The binder covers a mostly helical surface of an acyl carrier protein from Mycobacteriaceae, where a group of acidic side chains adjoins a hydrophobic patch of proline, leucine, isoleucine and valine.

The target's sequence is: MKPSTPEAVSAALTEILRDDMNVDVRRVTPESRLIDDVGLDSVAFAVGMVAIEDKLGVALSEEDLLSCDTVGDLEAAILIKVPAAQANS

The binder, an antibody Fv, starts as: VH: EVQLVQSGAEVKKPGASVKVSCKASGYTFTSYYMHWVRQAPGQGLEWIGYIDPKTGRATYARKFQGRVTMTADTSTSTVYMELSSLRSEDTAVYYCARPEKSSGGSFAYWGQGTLVTVSS VL: DVQVTQSPSSLSASVGDRVTITCRSSQSLQTDLGYLGLSWYLHKPGKAPQLLIYEASKRASGVPDRFSGSGSGTDFTLTISSLQPEDFATYYCQQSLMAPMTFGQGTKVEIK

Structure prediction before any mutation:
């Protein structure tokens, strides 16, 4: 089952950043810029997009990612898009 | 200069349907979700749902499931919300709203509102 | 679904007063990395709502400095440091974290 509560989705995203995208989540805040501060490159974004869809059921387009400047932007985008399949819980 | 311009007021009988339009300008239409929020007389704000205008996919509040349909026309940059099986308690001002950020839930831009009156 | 509840439902205050409105959510609106999905709106009769505060504490563009937001987790506060005549309105908090978006019941601020 994919996570569907705010708490569970947030935890899963943190794990994706840490484990799949190799981000040091201890140094990240919502204001951390994805490219300039975290240092994500195109490979990390591609890996992250696959993991997000696989584990959270959220399909992000390239346009979605380009509109996200910060970690907070990315979290907000994913949380708003979590499928209505919350009825599974 | 983001602008959201809605269609005019409607008077409907119970059991009818209403379709409200929201024409967007001043930004890339497909880059932002469009939300709908209403306020009945003497009541607070109530979220109805959103549509992703890029895909046409919508999510509705449980209260409106089965009665509401949202659609988007990218050629005219217009979103529509249709509410069917109208009841007197559906009398409200209906707003379209766009988030501050393409992927956020905080509504920085609002249409002027459309009064829908349902009377017998 | 995440519910939010405001306090008080209404209040009367004088120009220059400090006004505090609280919002409590049924679940945390704070993510593991610290994002805060809480927004505040001002709504006047006959006008569309106006975003005042997003992400709990960030002022929207054009919003005067007298408006501030604070809080974390489940408890949030909107403060108007010195109430002005144009601040007569109803104020709403909104959880802006996950669908379904939900609003508080509103707080009507009346100026004496």

Binder residues carry HC or LC for the heavy or light chain, and unprefixed residues belong to the target. Numbering runs sequentially along each chain. All structures and binding changes here are computed predictions, not measurements. Each variant is built on, and compared with, the working design, the best so far.

We begin with HC Y50I, HC S102Q, HC G105Y and LC L33D. HC Tyr50 hydrogen-bonds to the Ile80 backbone and HC Ser102 to Ser67, while HC Gly105 grazes Ile80 and LC Leu33 rests against Glu75. This variant is predicted to engage the target far less strongly than the working design. It has no reliable pose, though an aspartate beside Glu75 would plausibly be repelled.

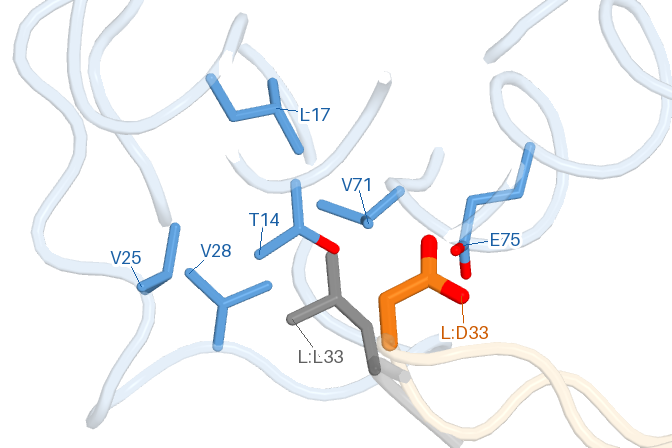
LC L33D overlaid on the earlier pose near Val71 and Glu75, with the old side chain gray, the new orange and target residues blue. Throughout, dashed lines are the polar contacts of just the one model drawn; some don't hold up in repeat predictions, and the text doesn't count them.

HC S102G and HC S103K replace the serine bonded to Ser67 and its neighbor, which brushes Ala76, Ala77, Ile80 and Lys81. So here's the prediction: this variant binds worse. Both new residues make only faint contact. The pose shifts, and the salt bridges from HC Lys54 to Glu63 and HC Lys101 to Asp73 break, which may explain the loss.

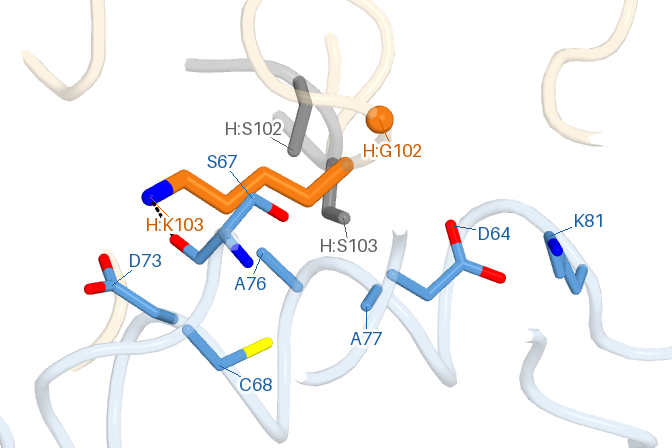
HC S102G and HC S103K near Ser67, Asp73 and Ala76.

HC K101V and HC S103V replace the lysine paired with Asp73 and that same lightly engaged serine. The computed annotation is strongly affinity-reducing. In a shifted pose, HC Val101 meets Ala77 and HC Val103 has no lasting partner. Valine cannot offset the charge of Asp73, a likely part of the cost.

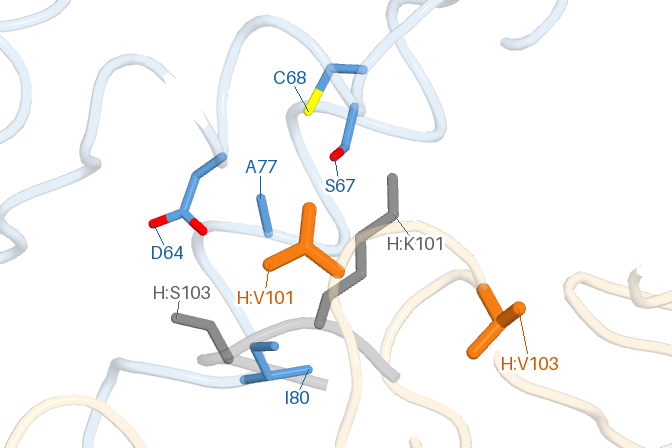
HC K101V and HC S103V near Ala77 and Ile80, with the old binder overlaid on the new pose.

HC S102G alone removes the hydroxyl that bonds to Ser67. The variant is expected to engage far less strongly than the working design, and its pose is uncertain. Glycine probably both forfeits the bond and loosens CDR-H3. The contacts do not explain why it fares better alongside HC S103K.

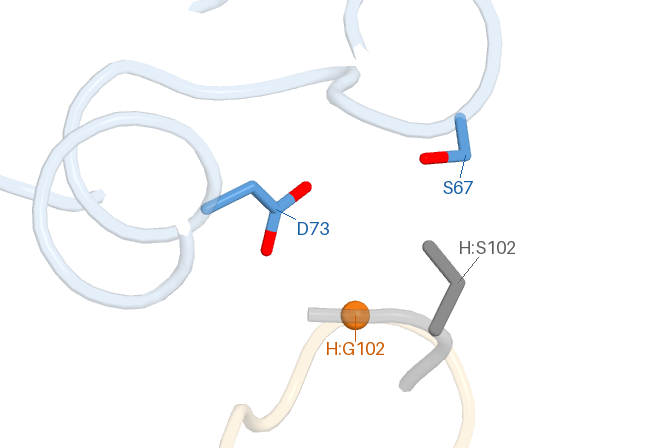
HC S102G overlaid on the earlier pose beside Ser67 and Asp73.

HC Y50R exchanges the tyrosine bonded to the Ile80 backbone for arginine. Here's how it comes out: predicted binding is far worse. No dependable pose emerges, perhaps because a flexible cation near Lys81 substitutes poorly for a rigid ring.

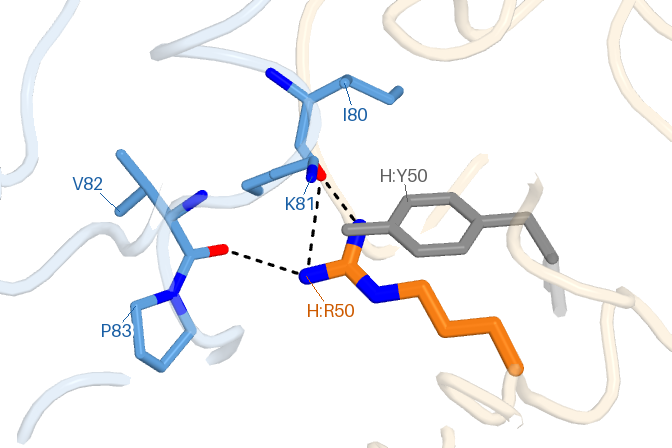
HC Y50R beside Ile80 and Lys81.

Next come HC T28D, HC Y33G, HC S103Y and LC D32P. HC Thr28 has no lasting contact, HC Tyr33 leans on Lys81, HC Ser103 skims the helix around Ala77, and the LC Asp32 backbone bonds to Ser10. The set is annotated as sharply reducing predicted affinity. Without a trustworthy pose, the lost ring and proline's backbone constraints are only suspects.

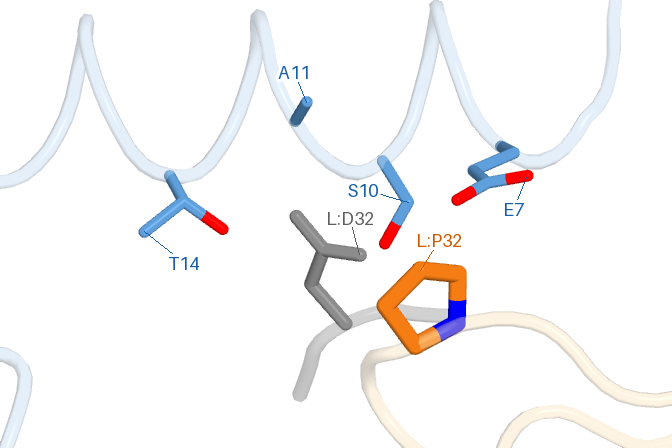
LC D32P near Ser10 and Ala11.

LC M98S shortens a methionine nestled among Thr5, Pro6, Leu79 and Val82. Modelled engagement is far weaker than the working design's. Serine only grazes Pro6 and Leu79, suggesting that this patch needs a long, nonpolar side chain.

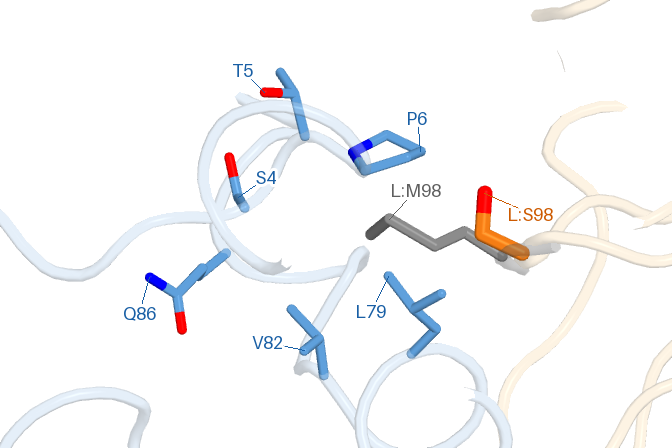
LC M98S among Thr5, Pro6, Leu79 and Val82.

LC Y35W enlarges a ring lying against Pro30, Gly72 and Ala76. The upshot is much worse predicted binding. The pose is unresolved, but the indole may be too bulky to lie against this helix.

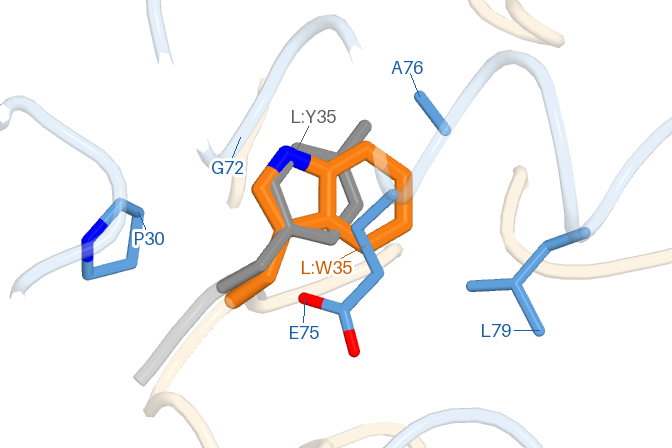
LC Y35W near Pro30, Gly72 and Ala76.

HC S31N, HC Y50D, HC G105A and LC G34N change, respectively, hydrogen-bond partners of Glu63 and the Ile80 backbone, and glycines brushing Ile80 and Pro30. The computed annotation is strongly affinity-reducing. No reliable pose singles out a cause, although all three variants lacking HC Tyr50 fare badly.

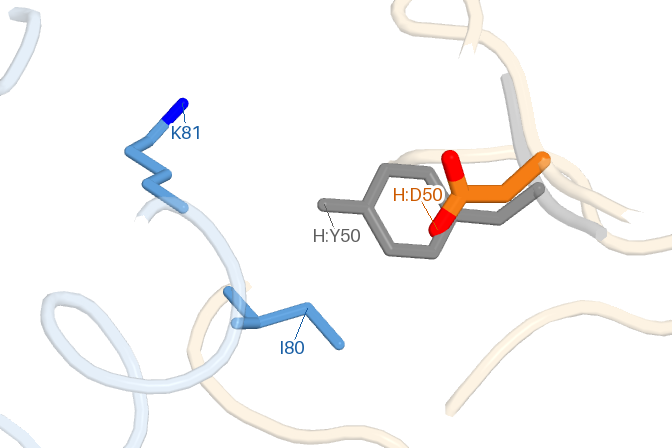
HC Y50D beside Ile80 and Lys81.

Another variant combines HC T30K, LC T31D, LC L33E and LC Y35L. HC Thr30 grazes Glu63, LC Thr31 touches Ser10 and bonds to Glu75, LC Leu33 also touches Glu75, and LC Tyr35 covers Pro30, Gly72 and Ala76. It is predicted to engage far less strongly than the working design. Its placement is uncertain, but two new carboxylates near Glu75 suggest repulsion.

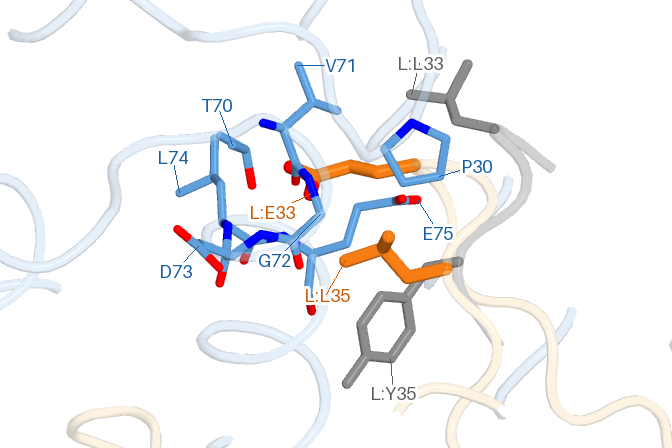
LC L33E and LC Y35L overlaid on the earlier pose near Pro30 and Glu75.

HC K101R and LC A99L alter the lysine bridging to Asp73 and an alanine just reaching Ile80. Here's the prediction: it binds far worse, with no settled pose. Charge is conserved, so shape or bulk at either site may be responsible.

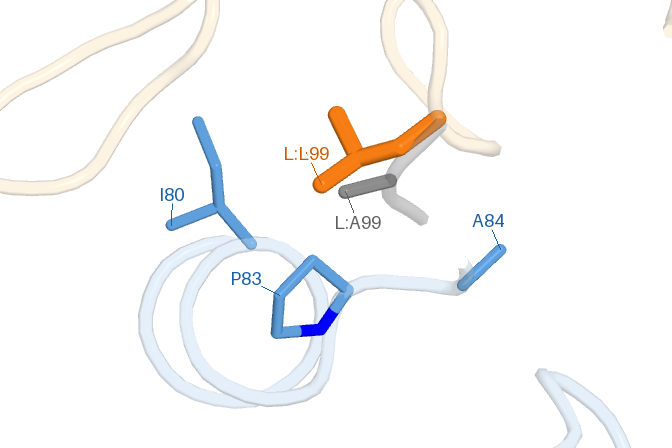
LC A99L near Ile80, Pro83 and Ala84.

HC G104R, still on the starting design, replaces a glycine with no lasting target contact. The computed annotation is affinity-enhancing, and this becomes the working design. The arginine only brushes Asp73 and Ile80. Elsewhere, HC Tyr50 gains packing and a backbone hydrogen bond at Ala84, while HC Lys54 loses its bridge to Glu63 and LC Met101 leaves Ile80. Positive charge near Asp73 may help, but the contacts give no clear explanation.

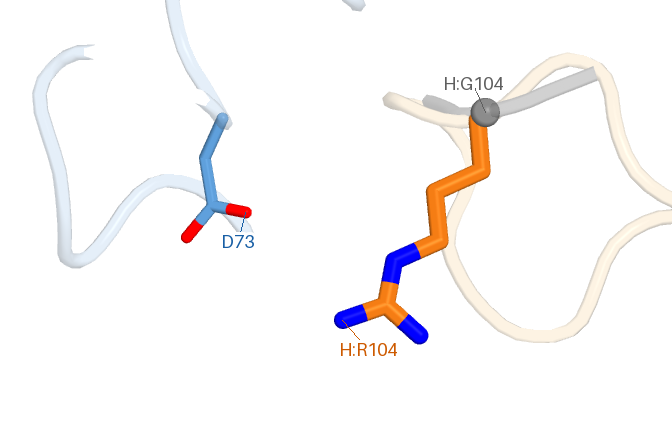
HC G104R beside Asp73.

Now take HC K54S, LC D32N, LC Y35L and LC A99P. In the working design, HC Lys54 has no steady partner, the LC Asp32 backbone bonds to Ser10, LC Tyr35 touches Gly72 and Ala76, and LC Ala99 touches Pro83. The variant is predicted to engage more strongly, and all four mutations carry forward.

LC Asn32 keeps the backbone bond and settles against Ser10 and Ala11, LC Leu35 meets Pro30, Glu75 and Ala76, and LC Pro99 meets Ile80. The pose shifts, with HC Tyr33 leaving Lys81 to touch Ile80 and bond to Asp64, although HC Asp52 also approaches that acid. Better nonpolar fit and one fewer negative charge in CDR-L1 may contribute, but no single mutation can take the credit.

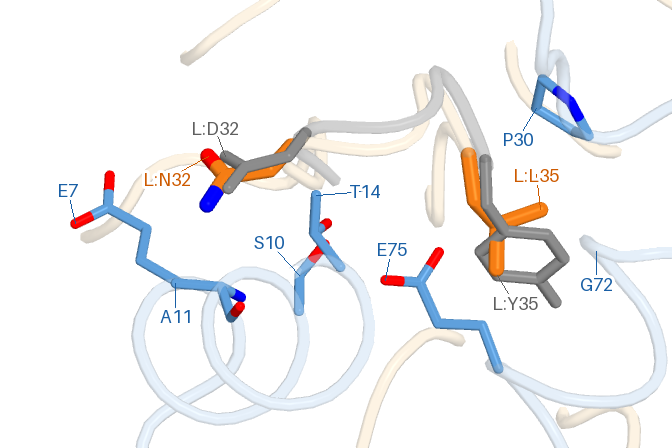
LC Y35L and LC D32N near Ser10, Ala11, Pro30 and Glu75.

HC S102R and LC M101L replace a serine now only grazing Ser67 and a methionine once again lying against Ile80. So here's how it comes out: predicted binding is better, and both join the working design. HC Arg102 lies along Glu63 and Ser67 and forms a salt bridge with Asp64, while LC Leu101 keeps the Ile80 contact. The new charge pair is a plausible reason, though neither mutation is tested alone.

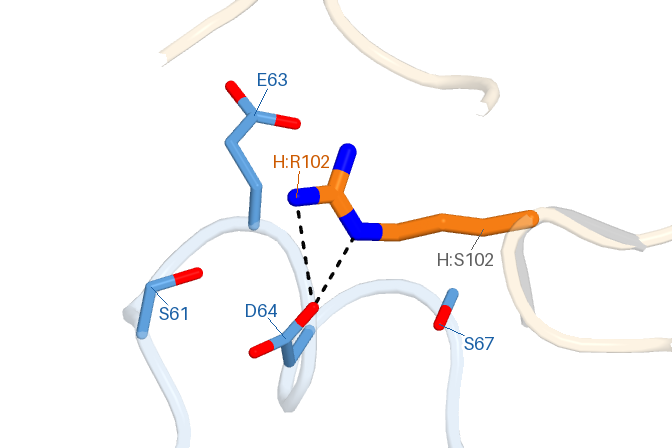
HC S102R near Glu63, Asp64 and Ser67.

HC R102S and LC M98E replace that bridging arginine and the methionine contacting Thr5, Pro6, Leu79, Val82 and Pro83. The pair is annotated as greatly reducing predicted affinity, and the working design stands. The serine bonds to Ser67 but gives up Asp64, and the glutamate retains only Pro6. Losing the salt bridge and putting a charge on a hydrophobic patch probably both hurt.

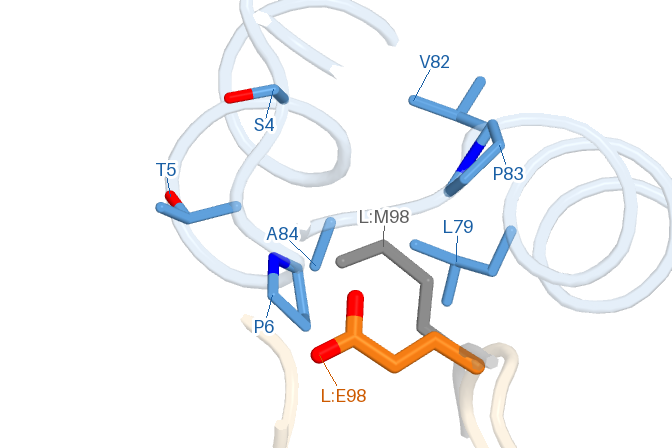
LC M98E near Pro6, Leu79 and Val82.

The best design carries HC K54S, HC S102R, HC G104R, LC D32N, LC Y35L, LC A99P and LC M101L. It has a confidently modelled interface and is predicted to bind far better than the start.

Its sequence is: VH: EVQLVQSGAEVKKPGASVKVSCKASGYTFTSYYMHWVRQAPGQGLEWIGYIDPSTGRATYARKFQGRVTMTADTSTSTVYMELSSLRSEDTAVYYCARPEKRSRGSFAYWGQGTLVTVSS VL: DVQVTQSPSSLSASVGDRVTITCRSSQSLQTNLGLLGLSWYLHKPGKAPQLLIYEASKRASGVPDRFSGSGSGTDFTLTISSLQPEDFATYYCQQSLMPPLTFGQGTKVEIK

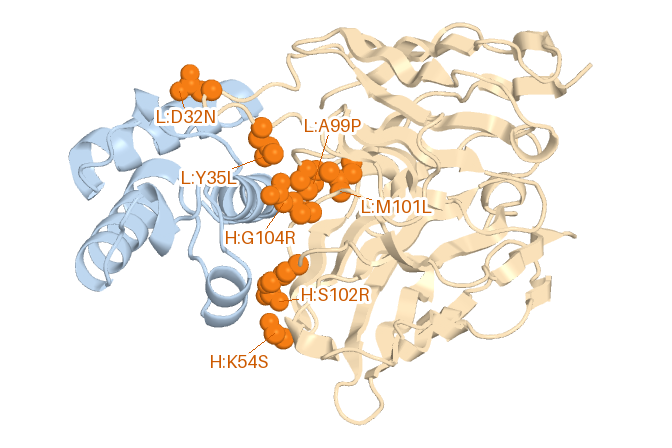
The final complex, with the target pale blue, the binder pale orange and mutated side chains as orange spheres.

On this target, the predictions favor well-placed positive charge in CDR-H3: HC Arg102 at Asp64, with HC Lys101 and HC Arg104 both bridging to Asp73 in the final model. They favor nonpolar side chains on the hydrophobic surface: long LC Met98 among Pro6, Leu79 and Val82, LC Pro99 and LC Leu101 on Ile80, LC Leu33 by Leu13, Leu17 and Val71, and LC Leu35 on Pro30. HC Tyr33 and HC Tyr50 supply rings that both pack against Ile80 and form hydrogen bonds. The predictions disfavor glycine at HC 102, tryptophan at LC 35, serine at LC 98 and replacing HC Tyr50. Combined mutations also argue, less directly, against altering HC Lys101 or adding acids near Glu75 or the hydrophobic patch.